The target is the KH-like domain of the GTPase Der from Chlamydia trachomatis serovar L2b. Its binding site combines strands bearing aromatic side chains, loops rich in basic residues, and the start of a helix.

Target sequence: TKLSTSLVNKVLASAMQRHHPQVINGKRLRIYYAIHKTTTPFTFLLFINSNSLLTKPYELYLKNTLKAAFNLYRVPFDLEYKAKP

Starting minibinder, 93 residues: SKEELRKLERKDYQQQAAKVERDIEKAKKKLREMMATGKTGGKTLAELQKIIDTADALLPKIKAAAAAMDEKAFESLKAQAYTIIWPYMPDSD

Co-folded model of the target and the binder:
């Protein structure tokens, strides 16, 4: 079942407010919008400023946040990213 | 009270719509700058103008959906707007 885009975005916004991404070369990761792309497998597509600002620890933080919010602990899922050109 | 909850919900929709409008205006400002300087990122001027026109057409629909507190329409219209404007929003603070 496809999740609400509004709820996904609220969960991610709240997560980023609780734990801000690392500053790298004067910039921080920004997620402009997110969608629940597919359910088999669960895939969230995140529109971001740059792939270079996404660290492995922060990606894990985002994954764990989504798992907790949507009870996905037993469900394999993917995060896909689309960076600005 | 139930009436106070409804007022808060209406205010939340109004605030969300205002944020979408501000984001659209920031993207449009960037798009116009790209058109004026010729630094178009591989798009034609017509393609950039079409993005502006599409965002402009979406905005009143987003505001109407927010005023109606129509969650499904509001979410769909917001998604349409952000999927076309996100490359033109500010890169950093």

All structures and binding changes described here are computed rather than measured.

The starting binder meets the target with helix 3 and the loop that follows it. Along the helix, binder Glu75 reaches target Ser4 and Ser6, while binder Ala79, Tyr82, Thr83 and Trp86 cover the strand face around target Tyr32, Tyr33 and Phe47. In the loop, binder Met89 and Pro90 make backbone hydrogen bonds, and Asp91 and Asp93 form salt bridges. Each mutant is built from, and compared with, the best design so far, called the working design.

## Mutant 1: Glu75Phe, Tyr82Trp, Trp86Tyr

With Glu75Phe, Tyr82Trp and Trp86Tyr in helix 3, the binder is predicted to bind far more loosely. Originally, Glu75 hydrogen-bonds to target Ser4, Tyr82 rests on target Tyr33, and Trp86 lies against target Tyr32, Phe47, Lys82, Ala83 and Lys84. The mutant cannot be placed reliably on the target, and the loss cannot be assigned to any one replacement.

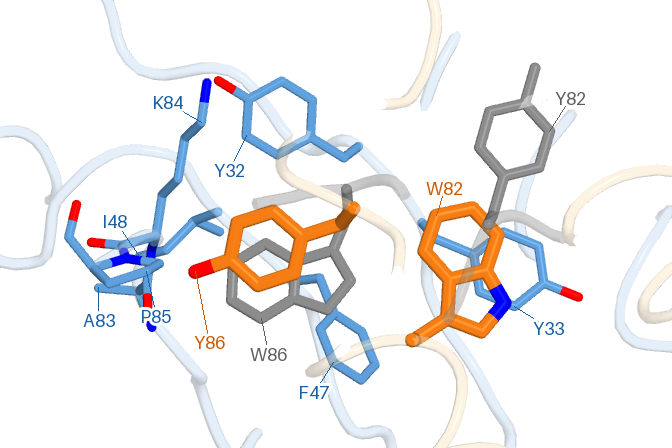
Trp86Tyr and Tyr82Trp near target Tyr32, Tyr33 and Phe47, with old side chains gray, new ones orange and target residues blue. Throughout, dashed lines are the polar contacts of just the one model drawn; only those that persist from model to model count as bonds in the text.

## Mutant 2: Glu75Asn

Glu75Asn in the binder is expected to lower affinity sharply. Glutamate touches target Ser4 and Ser6 where a helix begins, an environment that generally suits negative charge. Asparagine is shorter and neutral, which may explain the loss, although its contacts are too uncertain to describe.

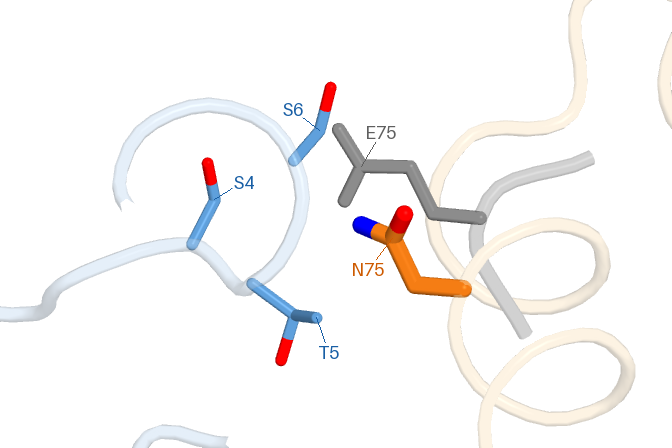
Glu75Asn beside target Ser4, Thr5 and Ser6.

## Mutant 3: Tyr82Leu

Within helix 3, Tyr82Leu decreases predicted affinity. Leucine still touches target Tyr33, but binder Ala79 loses its contact with that ring, and binder Asp91 loses its backbone hydrogen bond to target Asn49. New contacts from binder Pro87 to target Pro85 and from Asp91 to target Tyr32 do not compensate. The broad tyrosine ring may seat the helix better than a branched aliphatic side chain.

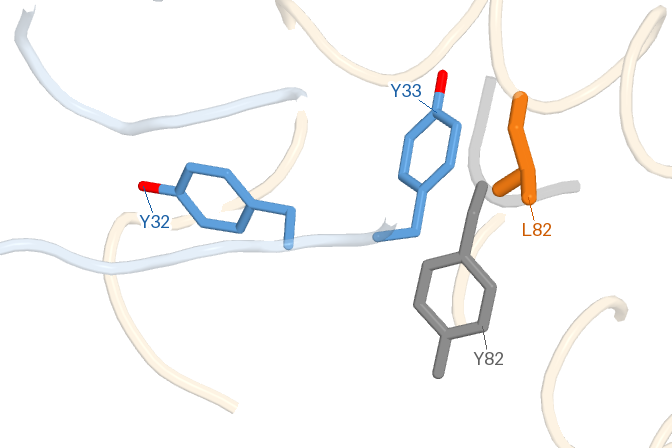
Tyr82Leu beside target Tyr32 and Tyr33.

## Mutant 4: Asp91Ala

Once Asp91Ala enters the terminal loop, modelled binding is much weaker. Aspartate forms salt bridges with target Lys27 and Lys84, which a methyl group cannot supply. No dependable bound arrangement emerges for the mutant, suggesting that this charge helps anchor the loop.

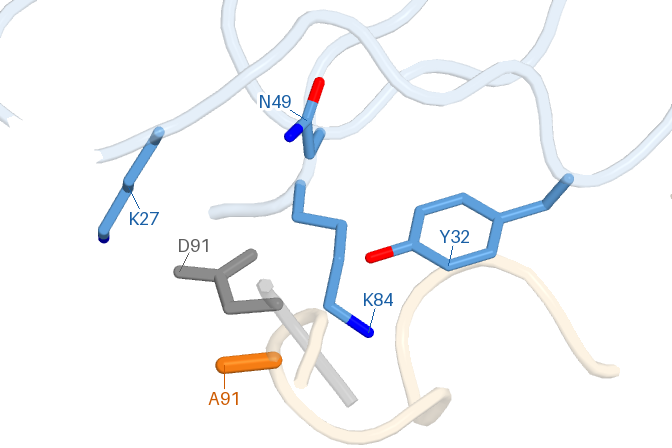
Asp91Ala among target Lys27, Tyr32, Asn49 and Lys84.

## Mutant 5: Glu75Ile

Glu75Ile is expected to lower affinity greatly. Isoleucine cannot reproduce glutamate's hydrogen bond to target Ser4, and the binder's placement again becomes uncertain. Since polar asparagine also fares badly, loss of the carboxylate is a likelier cause than hydrophobicity alone.

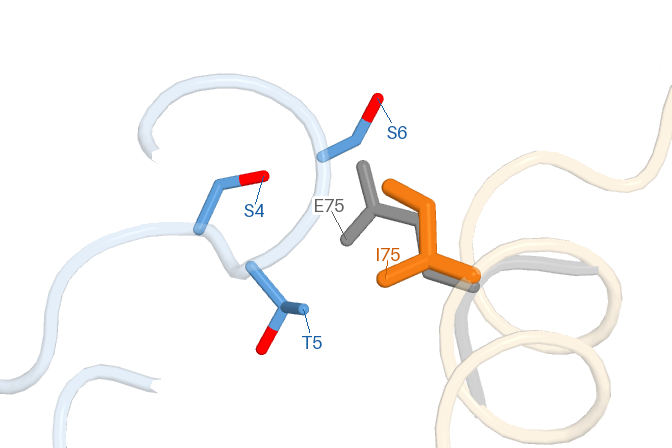
Glu75Ile, laid onto the earlier design's pose, beside target Ser4, Thr5 and Ser6.

## Mutant 6: Pro87Lys

In the loop just after helix 3, Pro87Lys increases predicted affinity. Proline only grazes target Lys84 and Pro85, and lysine only grazes Lys84, so direct contacts do not explain the gain. Farther along, binder Asp93 now packs against target Arg30, perhaps because removing proline's backbone constraint lets the loop settle. This mutant replaces the starting binder as the working design.

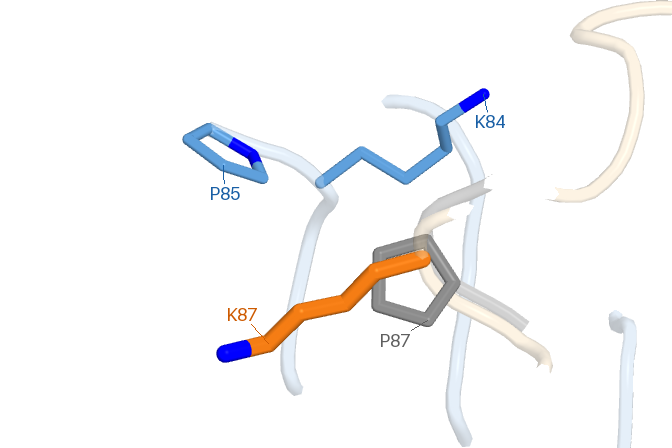
Pro87Lys near target Lys84 and Pro85.

## Mutant 7: Asp93Ala

With Asp93Ala at its C terminus, the binder is predicted to bind about as before. The salt bridge and packing with target Arg30 give way to a glancing contact. A charge pair at a presumably mobile chain end seems to contribute little, unlike the pairing at Asp91. The working design keeps Asp93.

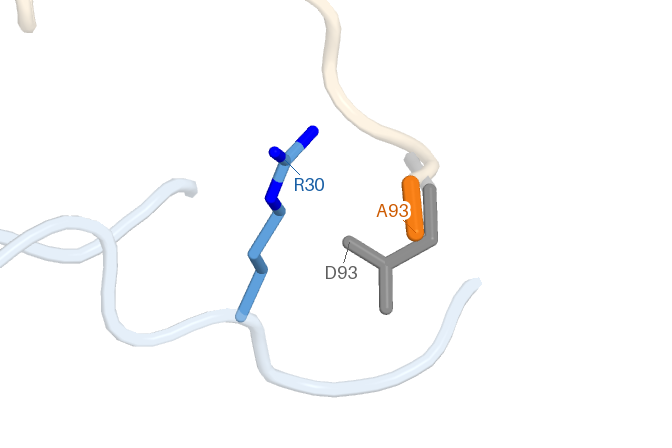
Asp93Ala beside target Arg30.

## Mutant 8: Glu75His

Glu75His is expected to lower affinity. Histidine stays against target Ser6 and hydrogen-bonds to it instead of Ser4. Binder Lys78 gains contact with target Tyr33, while binder Thr83 leaves target Phe47. Hydrogen bonding without negative charge appears to be only a partial substitute for glutamate.

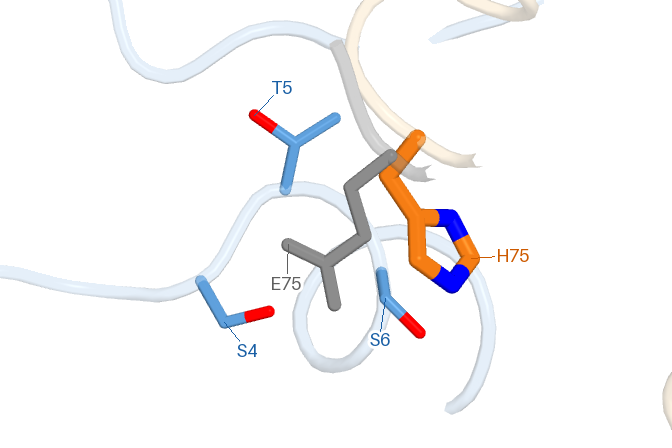
Glu75His beside target Ser4, Thr5 and Ser6.

## Mutant 9: Glu75Asp

The Glu75Asp replacement does not appreciably alter predicted affinity. In place of the bond to target Ser4, aspartate hydrogen-bonds to target Ser6 and the backbone of Thr5, against which it also packs. Binder Thr83 again leaves target Phe47, with no evident net cost. Charge thus seems more important than length at position 75. The working design keeps glutamate.

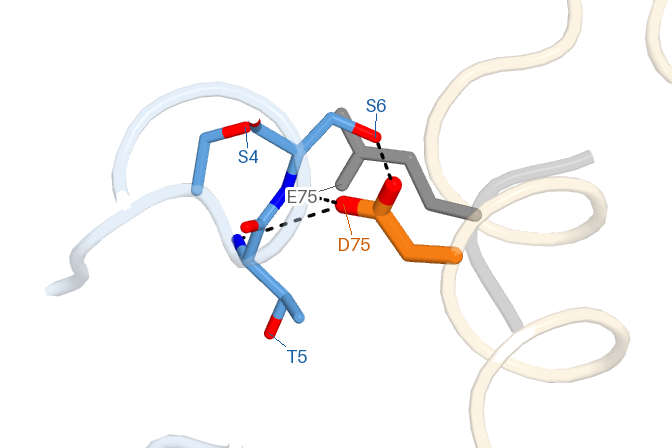
Glu75Asp beside target Ser4, Thr5 and Ser6.

## Mutant 10: Lys78Leu

Once Lys78Leu is made in helix 3, the binder is predicted to bind more tightly. Lysine scarcely reaches target Ser6 and Tyr33, whereas leucine lies against Tyr33, plausibly giving the ring a better nonpolar partner. Binder Glu75 also gains packing and a hydrogen bond to the backbone at target Thr5, while binder Thr83 loses target Phe47. Leu78 joins Lys87 in the working design.

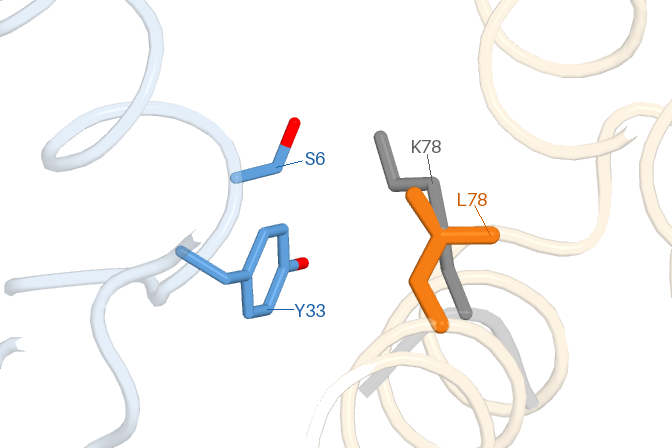
Lys78Leu near target Ser6 and Tyr33.

## Mutant 11: Glu75Asp, Leu78Lys, Ser92Asp

Together, Glu75Asp, Leu78Lys and Ser92Asp are expected to lower affinity. Asp75 still hydrogen-bonds to target Thr5 and Ser6, and loop position 92 keeps its backbone bond to target Arg30. The restored Lys78 bonds to target Ser6 but gives up packing on Tyr33. Reversal of the preceding gain is a plausible cause, although Ser92Asp is not tested alone.

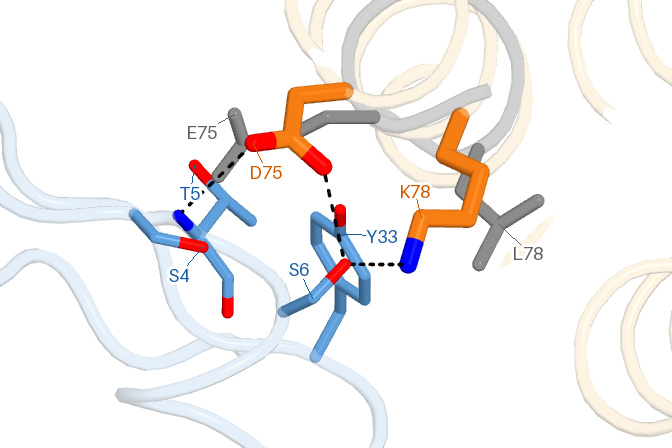
Glu75Asp and Leu78Lys near target Ser4, Thr5, Ser6 and Tyr33.

## Mutant 12: Lys30Thr, Phe74Leu, Trp86Tyr

Within the binder, Lys30Thr, Phe74Leu and Trp86Tyr jointly increase predicted affinity. Positions 30 in helix 1 and 74 in helix 3 have no persistent target contact before or after. The smaller Tyr86 keeps target Phe47, Lys82 and Ala83 but releases Tyr32 and Lys84.

Elsewhere, binder Tyr82 reaches target Phe47, and helix 1 gains hydrogen bonds from Asp12 to target Ser6 and from Lys19 to the backbone of target Tyr32. Bonds from binder Glu75 to target Ser6 and from binder Asp91 to target Asn49 are lost. The binder may be seating itself differently, but no single replacement can be credited. All three pass into the working design.

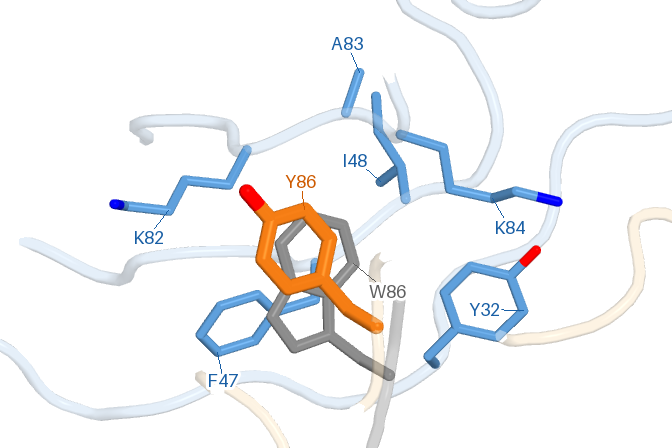
Trp86Tyr among target Tyr32, Phe47, Lys82, Ala83 and Lys84.

## Mutant 13: Glu33Lys

With Glu33Lys in helix 1, modelled binding stays about the same. Neither side chain has a lasting contact with the target, which probably explains why a charge reversal is tolerated. The replacement is not kept.

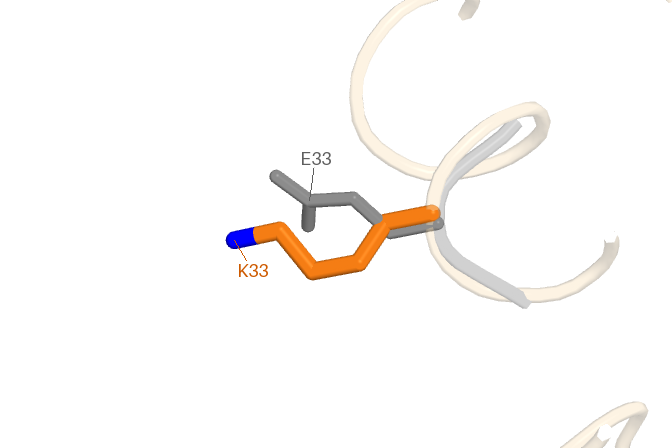
Glu33Lys, with no target residue close enough to be drawn.

## Mutant 14: Lys43Leu

Lys43Leu in a binder loop is expected to leave affinity essentially intact. Like lysine, leucine makes no stable target contact, so its nonpolar surface has no evident partner there. The working design is unchanged.

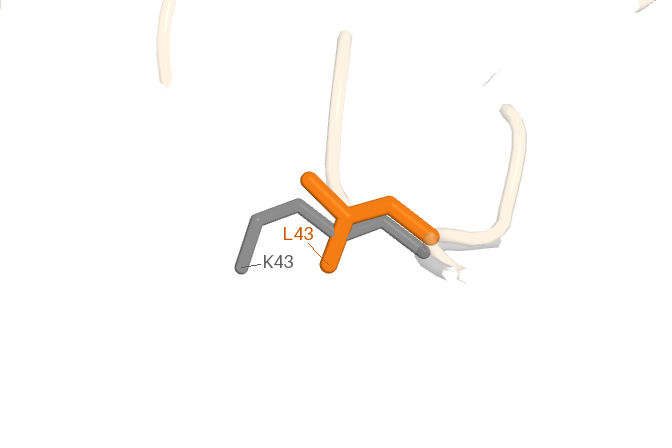
Lys43Leu, with no target residue near enough to show.

## Mutant 15: Glu71Asn

Within helix 3, Glu71Asn makes little difference to predicted affinity. Glutamate only brushes target Ser4, and asparagine has no regular contact. Unlike Glu75 one turn away, this acid appears dispensable, though the working design retains it.

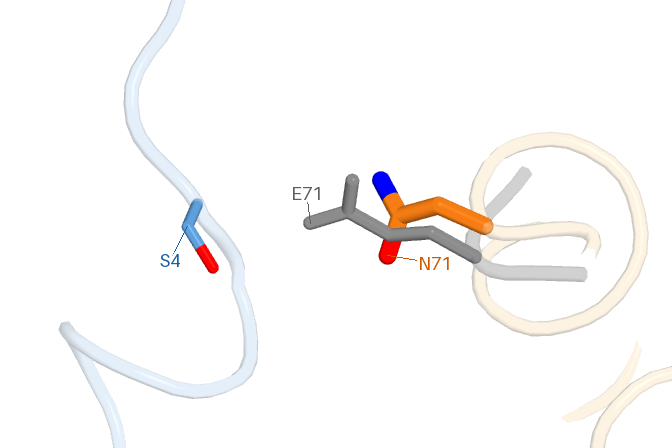
Glu71Asn near target Ser4.

## Mutant 16: Asp23Arg, Tyr86Ile, Asp91Ile

Once Asp23Arg, Tyr86Ile and Asp91Ile are introduced, the binder is predicted to bind more loosely. In helix 1, Arg23 packs against target Tyr32, which aspartate hardly reaches. Ile86 keeps tyrosine's partners and adds target Tyr32. Ile91 touches target Lys27, Asn49 and Lys84 and bonds to Lys27 through its backbone, but the salt bridges disappear. Binder Asp12, Lys19 and Ala79 also lose contacts with target Lys10, Tyr32 and Ile35, respectively. Added packing seems not to repay lost charge pairing, consistent with Asp91Ala, although these replacements are not separated.

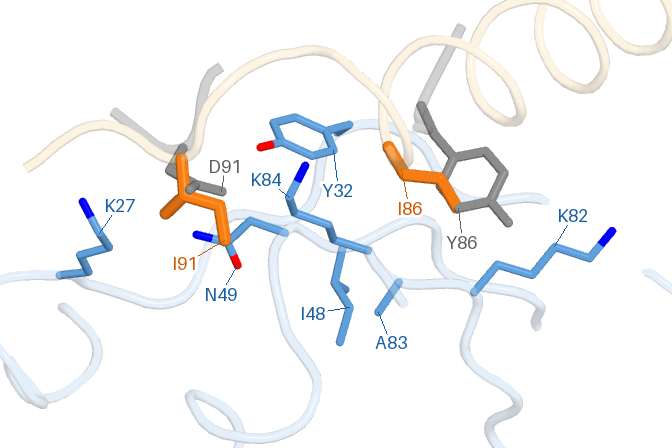
Tyr86Ile and Asp91Ile near target Lys27, Tyr32, Asn49, Lys82 and Lys84.

## Mutant 17: Met89Phe

Met89Phe in the terminal loop is expected to lower affinity severely. Phenylalanine preserves methionine's packing on target Tyr32 and its backbone bond to target Lys84. However, binder Pro90 loses its backbone bond to target Tyr32, and binder Asp91 loses its salt bridge to target Lys27. The rigid ring may displace a loop that flexible methionine allows to fit.

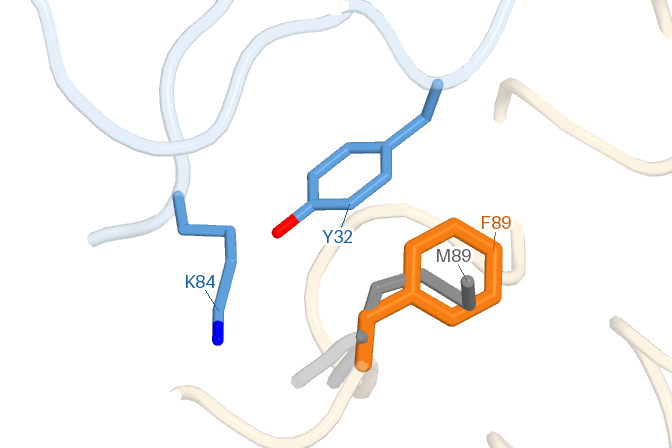
Met89Phe beside target Tyr32 and Lys84.

## The final design

The best design is mutant 12, which carries Lys30Thr, Phe74Leu, Lys78Leu, Trp86Tyr and Pro87Lys. It is predicted to bind far more tightly than the starting binder.

Final sequence: SKEELRKLERKDYQQQAAKVERDIEKAKKTLREMMATGKTGGKTLAELQKIIDTADALLPKIKAAAAAMDEKALESLLAQAYTIIYKYMPDSD

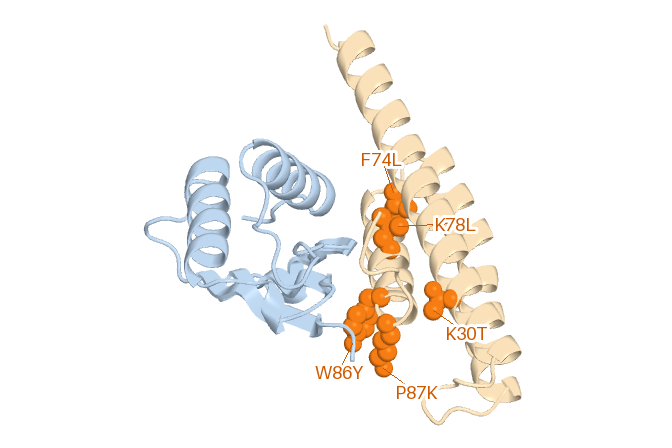
The final complex, with the target pale blue, the binder pale orange and side chains that differ from the start as orange spheres.

## What the target wants from a binder

The predictions favor a helix that covers the target's aromatic face, with an acidic anchor on either side. Binder position 75 suits glutamate or aspartate at the helix start around target Thr5, and in the final design it also pairs with target Lys2. Binder position 91 suits aspartate, paired with target Lys27 and Lys84.

Between the anchors, the favored binder residues are leucine at 78 and tyrosine at 82, both against target Tyr33, and methionine at 89 against target Tyr32. Lysine is preferred to proline at 87. Tyrosine at 86 covers target Phe47, though its gain appears only in combination with other replacements. Helix 1 adds polar contacts through Asp12, Gln16 and Lys19, none of them tested directly, while binder positions 33, 43, 71 and 93 tolerate the replacements tried.

The predictions argue against removing the negative charge at binder positions 75 or 91, exchanging the ring at 82 for leucine, or placing phenylalanine at 89.